# Nanobody mutations against a bacterial PilZ domain-containing protein

Target sequence: MNEALPDLIARFRIRKSLFRKELVEAFLYELDAYGCVIKTDKVFEPGDTIVMDVVMDMPFDQIRAEGVSGLVTERRKHCSNFFYSIDFVEPDTGNRSPLAEKLRRIREVLSKKQSLKSRRSSGPVSGFRQMA

Starting nanobody sequence: QGQLVESGGGLVQPGGSLRLSCADAGDTFSKYTMAWYRQAPGKERELVARINPLGRTRYADFVKGRFTISRDNAKSTLYLQMNSLKPEDTAMYYCARIFGWSGSFVYWGQGTRVTVSA

Folding the sequences together gives this model.
Amino acid sequence: MNEALPDLIARFRIRKSLFRKELVEAFLYELDAYGCVIKTDKVFEPGDTIVMDVVMDMPFDQIRAEGVSGLVTERRKHCSNFFYSIDFVEPDTGNRSPLAEKLRRIREVLSKKQSLKSRRSSGPVSGFRQMA
Amino acid sequence: QGQLVESGGGLVQPGGSLRLSCADAGDTFSKYTMAWYRQAPGKERELVARINPLGRTRYADFVKGRFTISRDNAKSTLYLQMNSLKPEDTAMYYCARIFGWSGSFVYWGQGTRVTVSA
């Protein structure tokens, strides 16, 4: 069973009408150097590009990676929502841009949060979980 | 539907090569992230390699450039080319359909055995 990542959301806009856009917030379920997984009731197709802000809340600050471009690669229905797998257009595999740096900072903070959670729940998980 | 059937395992000497195949009988192979896992006796299954629908790959650290994952969407087949095999690569190798980059597994194949021994 997947659990949303702590304190971490994706914000993006979708066209609601000719003159209006809707701001959508979605929880992230996975994040690494190559991409992310989000959950939303909004409909995208594999092959669509999404531009999103990835935002992590901190006690007295936010880390905001704005304008992250991603390619939707997979969609899975889950109740009234969808999970989307998204490949970053410019993955952080050595990239030195300010955006990549902010994403790296987010991953570092996330890694610390997950490490602390694992120690309290008696031991680390070795990487993958199986879904039924 | 979506049955995964691995093949290509066998007995090989250290330093040798094998090519594993995984045939997907389903009709949606091209839409899934596919992966190879392995399990040695008494150990937990561990990721070997994965490849998403766009062809982007990720490998476990122990692979160190010795294995190559690939897919042929026209044949609905996943491959693992295994070179420079070592005794510690001895395991049952499983094909899997998964979701996301580090996400949950959806469906396992039955496995094919690889034994690396002098």

The site on this PilZ domain-containing protein is mostly β-strand. It mixes acidic side chains (E30, D32, E74, D87) with hydrophobic ones (V37, L71, F83), and a loop adds Y34. The starting nanobody meets it with all three CDR loops. Numbering is sequential along each chain and follows no antibody scheme.

All structures here are computed, and every effect on binding is predicted from them rather than measured. Each design mutates the template, meaning the best design so far.

## N to W at position 52

The modelled interface after this CDR2 mutation is plausibly less stable. Binder N52 hydrogen bonds to target D87, whereas the tryptophan design cannot be placed reliably on the target. A bulky ring may be a poor substitute for a small amide beside that carboxylate.

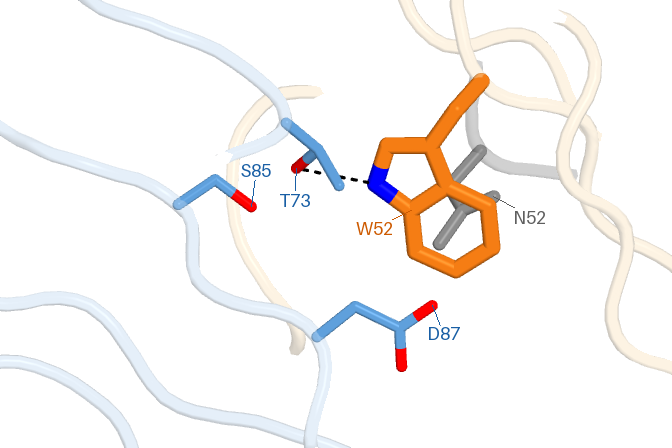
N to W at position 52, with the old side chain in gray, the new one in orange, and target T73, S85 and D87 in blue. Dashes in these pictures mark polar contacts in a single prediction; the discussion ignores those that don't recur across predictions.

## W to R at position 101

Arginine at this CDR3 position gives a worse predicted binder. Binder W101 lies against target D32, Y34, G35 and D87, and hydrogen bonds to E30 and D87. The arginine design has no dependable pose, which suggests that a charge suited to the nearby acids cannot replace the broad ring.

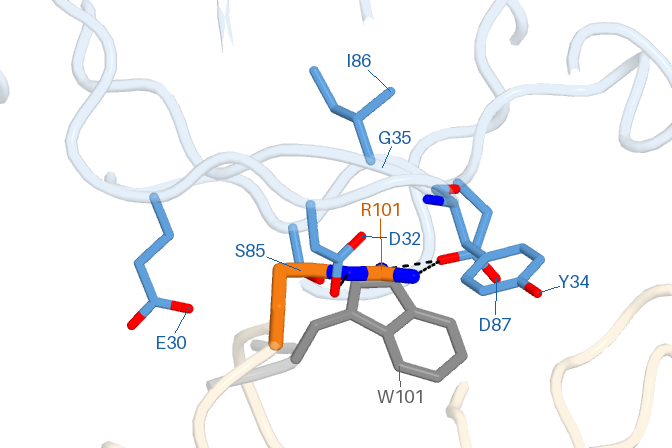
W to R at position 101, with target E30, D32, Y34, G35 and D87.

## Y to H at position 32

This CDR1 mutation is predicted to improve binding by a large margin, and the design becomes the template. Binder Y32 only grazes target E74 and R76, and H32 only grazes E74. Elsewhere, binder W101 gains a hydrogen bond to the backbone of target C36. The smaller ring may let the loops settle better, but its own contacts do not explain so large a gain.

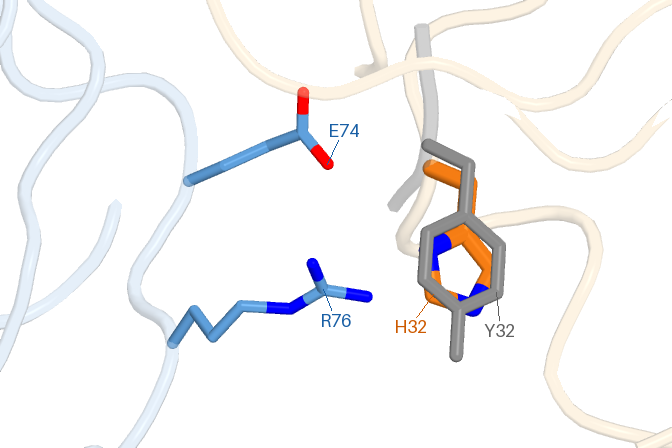
Y to H at position 32, with target E74 and R76.

## G to P at position 100

The mutation severely compromises predicted affinity. Binder G100, in CDR3, makes only faint contact with target E30, V37 and S85, yet with proline the model finds no convincing pose. Proline restricts the backbone and removes its amide hydrogen, so it may distort the loop between binder F99 and W101.

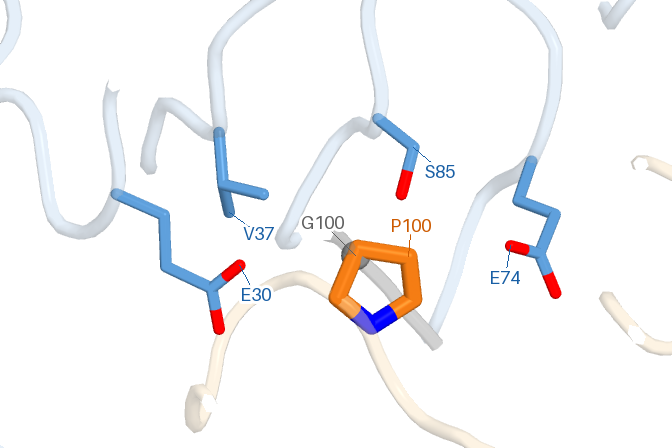
G to P at position 100, with target E30, V37, E74 and S85.

## S to R at position 104

This design is predicted to perform far worse than the template. Binder S104, in CDR3, rests against target M1, while the arginine design's placement is uncertain. A long, charged side chain may not fit beside the target's N-terminus.

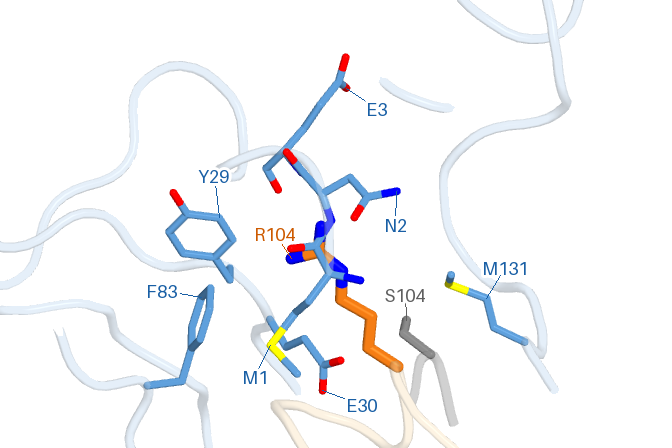
S to R at position 104, laid onto the template's pose, with target M1, N2, E3 and E30.

## S to G at position 102

Relative to the template, predicted binding deteriorates sharply. Binder S102, in CDR3, hydrogen bonds to target E30 through both backbone and side chain. Glycine lacks the hydroxyl and may also loosen the loop, although the design yields no trustworthy pose to confirm this.

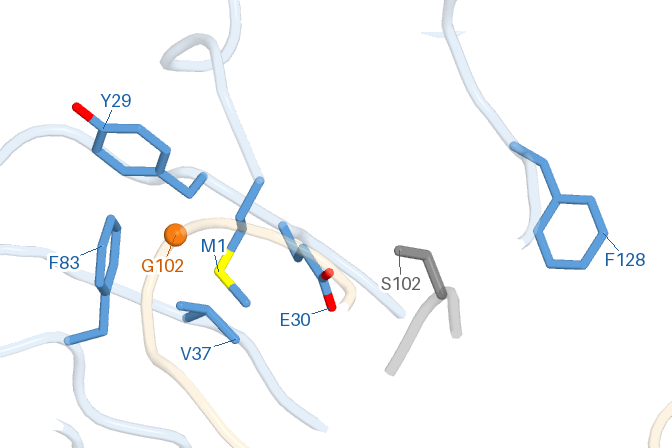
S to G at position 102, laid onto the template's pose, with target Y29, E30, V37 and F83.

## R to L at position 56

The modelled interface after this CDR2 mutation is plausibly more stable, and L56 joins H32 in the template. Binder R56 packs against target D87 and forms a salt bridge with it, and leucine keeps only the packing. Binder R58 meanwhile switches its salt bridge from target D32 to D87, so a neighbor may cover for the missing charge. In CDR3, S102 gains packing against target E30, while F105 loses it against target R76.

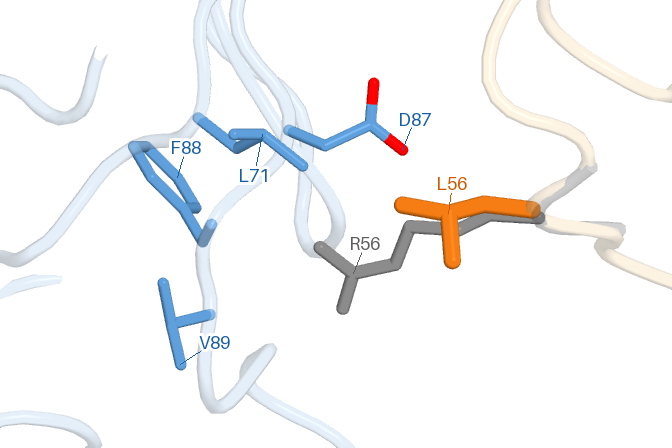
R to L at position 56, with target L71, D87, F88 and V89.

## W to H at position 101

Histidine here makes a far worse predicted binder. It keeps the hydrogen bonds to target E30 and to the backbone of C36 and I86, but no longer reaches Y34. The pose shifts, and binder L56 and R58 lose their packing and salt bridge, respectively, with target D87. Hydrogen bonds alone apparently cannot make up for a smaller ring.

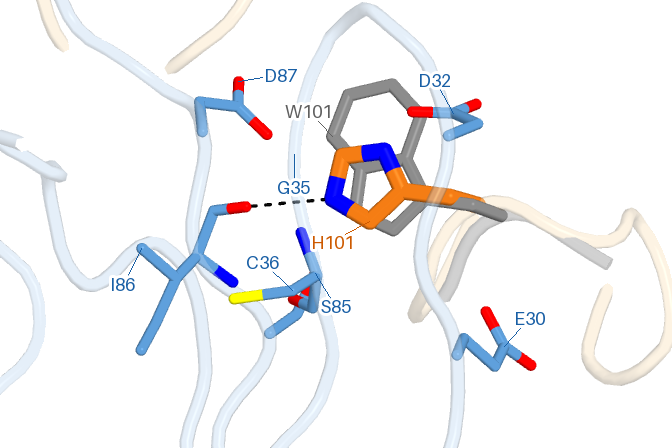
W to H at position 101, with target E30, D32, C36, I86 and D87.

## L to Y at position 54

This CDR2 mutation is expected to improve binding, and Y54 is carried into the template. Binder L54 sits against target L71 and T73. Tyrosine preserves that packing, extends it to target G47, and hydrogen bonds to the backbone of P46 and G47. Its hydroxyl-tipped ring seems to suit a nonpolar patch bordered by exposed backbone.

Other contacts rearrange and may contribute. Target E74 gains a hydrogen bond from binder H32 while losing its contacts with binder T33 and P53. The backbone of binder G100 now bonds to target S85, and binder W101 packs against target I86.

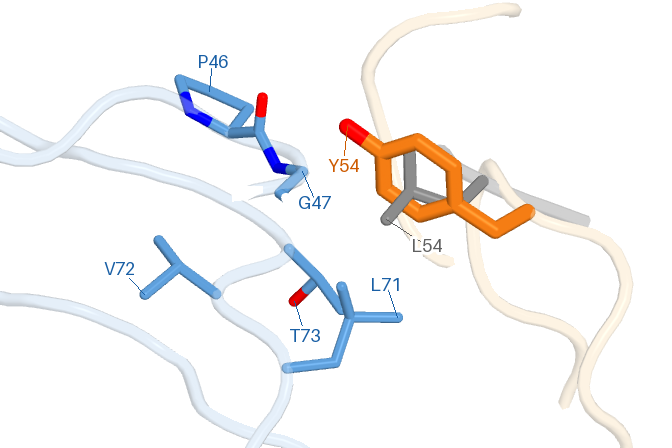
L to Y at position 54, with target P46, G47, L71 and T73.

## S to G at position 102, with L56 and Y54 present

On this template, the mutation compromises predicted affinity. Binder S102 packs against target E30 and hydrogen bonds to it, whereas G102 hardly reaches it. Binder T33 regains its bonds to target E74 and binder R50 forms a salt bridge with target D87, evidently without compensating. Both glycine designs point to serine as an anchor on E30.

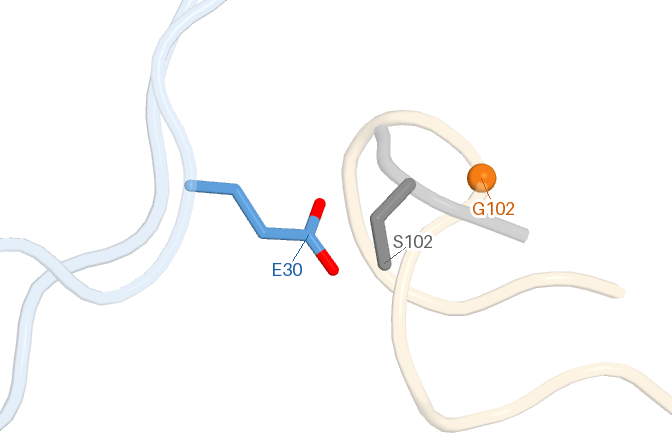
S to G at position 102, with target E30.

## W to L at position 101

The leucine design is predicted to perform far worse than the template. Binder L101 keeps the backbone bond to target E30 and packs against E30, L31, D32, G35 and C36, but gives up Y34, I86 and D87. Together with the arginine and histidine results, this suggests that the site needs the full span of tryptophan.

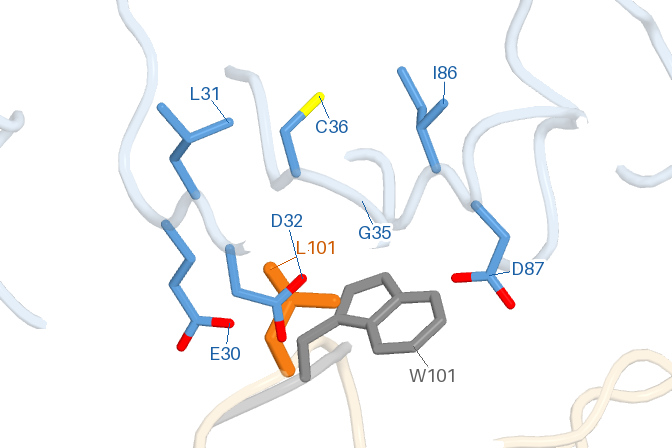
W to L at position 101, with target E30, L31, D32, G35, C36, I86 and D87.

## R to N at position 58

Relative to the template, computed binding deteriorates. At this CDR2 position both side chains lie against target Y34, but with asparagine the pose shifts. Binder W101 loses its packing against target I86, while binder R50 gains a salt bridge to target D87. Arginine's length or charge may help orient the nanobody on this acidic surface.

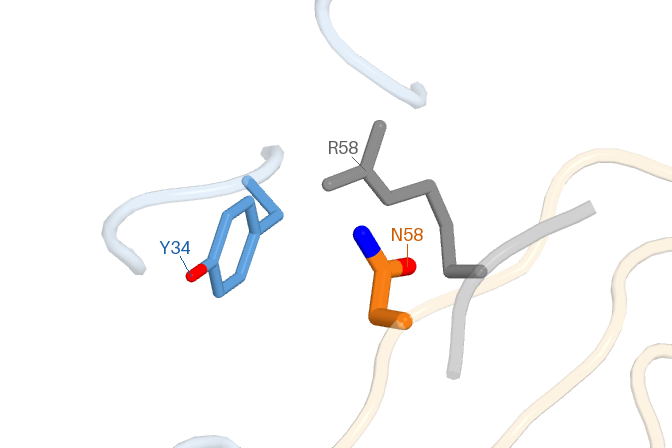
R to N at position 58, with target Y34.

## R to I at position 58

The computed interface after this mutation is plausibly far less stable. Isoleucine keeps the contact with target Y34 and adds P91, and binder L47, R50 and L56 gain packing too. However, the nanobody moves, and binder H32, N52 and Y54 lose contacts with target E74, T73 and P46, respectively. The added hydrophobic contact seems to come at the cost of the orientation that arginine supports.

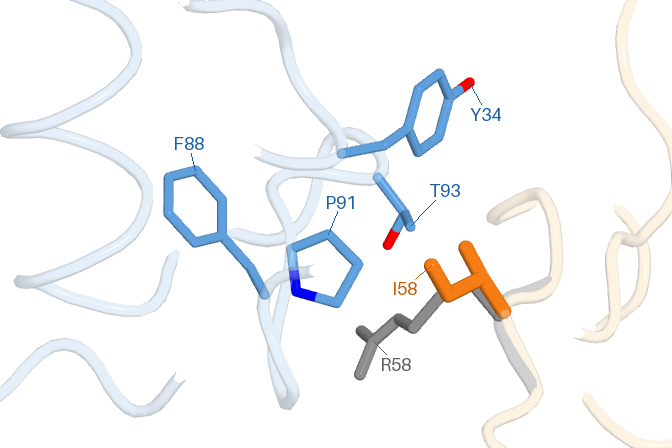
R to I at position 58, with the old binder laid onto the new pose beside target Y34, F88, P91 and T93.

## P to N at position 53

Asparagine here brings essentially no change in predicted binding, so the template keeps proline. Binder P53, in CDR2, only brushes target T73, whereas N53 hydrogen bonds to its backbone. The new bond may merely offset the loss of proline's rigidity or the cost of shedding water.

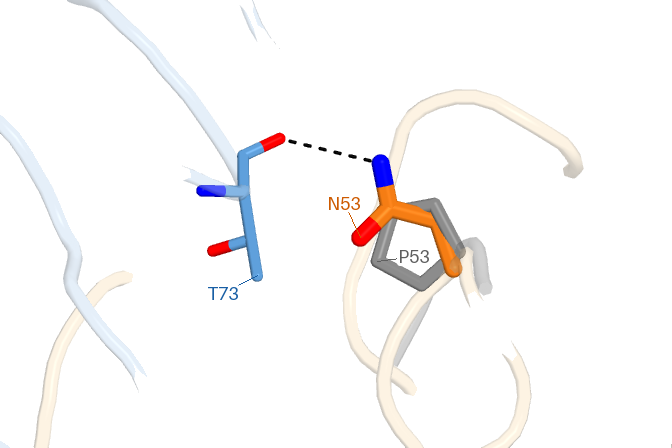
P to N at position 53, with target T73.

## R to N at position 50

This CDR2 mutation is predicted to impair binding severely. Binder R50 has only marginal contact with target D87 and N50 has no stable partner, so direct contacts explain little. The pose shifts, however: binder T33 and P53 return to target E74, while binder H32, N52 and Y54 lose contacts with target E74, T73 and P46. The same losses accompany isoleucine at position 58, suggesting that both arginines help position the nanobody.

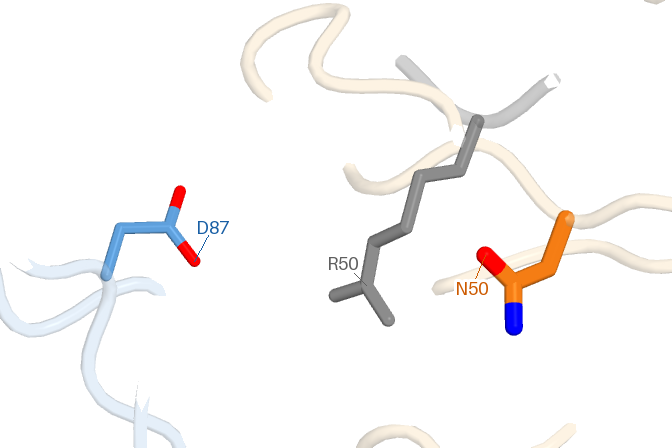
R to N at position 50, with target D87.

## F to M at position 105

The mutation leaves predicted affinity about the same, and the template keeps phenylalanine. Binder F105, in CDR3, rests on target M1, while methionine only skims target M1 and R76. Binder S104 gains a hydrogen bond to target E30. Either that bond compensates, or the lost packing may matter little.

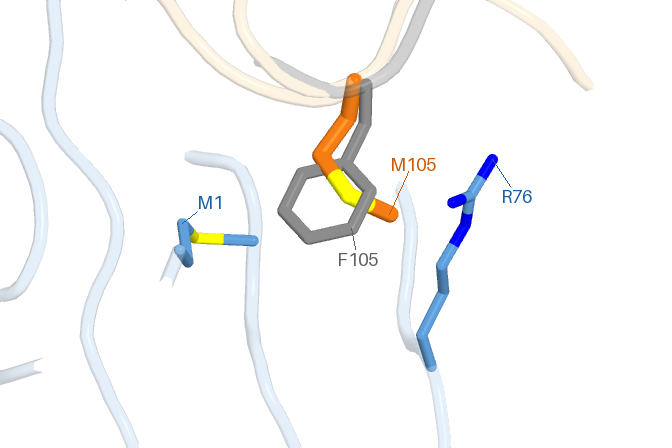
F to M at position 105, with target M1 and R76.

## The resulting design

The best design carries Y to H at position 32, L to Y at position 54 and R to L at position 56. It is predicted to bind far better than the start, and its interface is modelled with confidence.

Final nanobody sequence: QGQLVESGGGLVQPGGSLRLSCADAGDTFSKHTMAWYRQAPGKERELVARINPYGLTRYADFVKGRFTISRDNAKSTLYLQMNSLKPEDTAMYYCARIFGWSGSFVYWGQGTRVTVSA

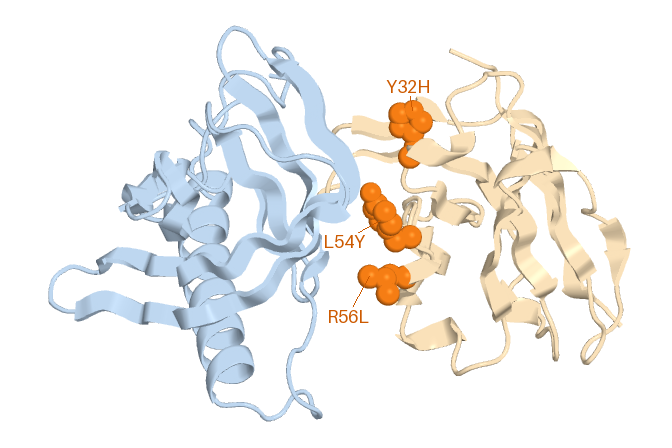
The whole final complex, with the target in pale blue, the binder in pale orange and the side chains that differ from the start as orange spheres.

## What this target wants from a binder

The predictions favor an interface built on CDR3 positions 99 to 102. Aromatic F99 covers the patch around target V37 and F83, and G100 offers its backbone to target S85. The large ring of W101 spans target Y34 to D87, and the hydroxyl of S102 holds target E30.

Around that core, they favor histidine at binder position 32 beside target E74, a small amide at 52 for target D87, and tyrosine at 54 to reach the target backbone at P46 and G47. Leucine is preferred at 56 and arginine at 50 and 58. Binder positions 53 and 105 each tolerate the substitution tried.

The predictions argue against replacing binder W101, putting proline at 100, removing the hydroxyl at 102, or adding bulk at 52 or 104. Although the site is acidic, positive charge is favored only in particular places, and extra contacts are no advantage when they displace the pose.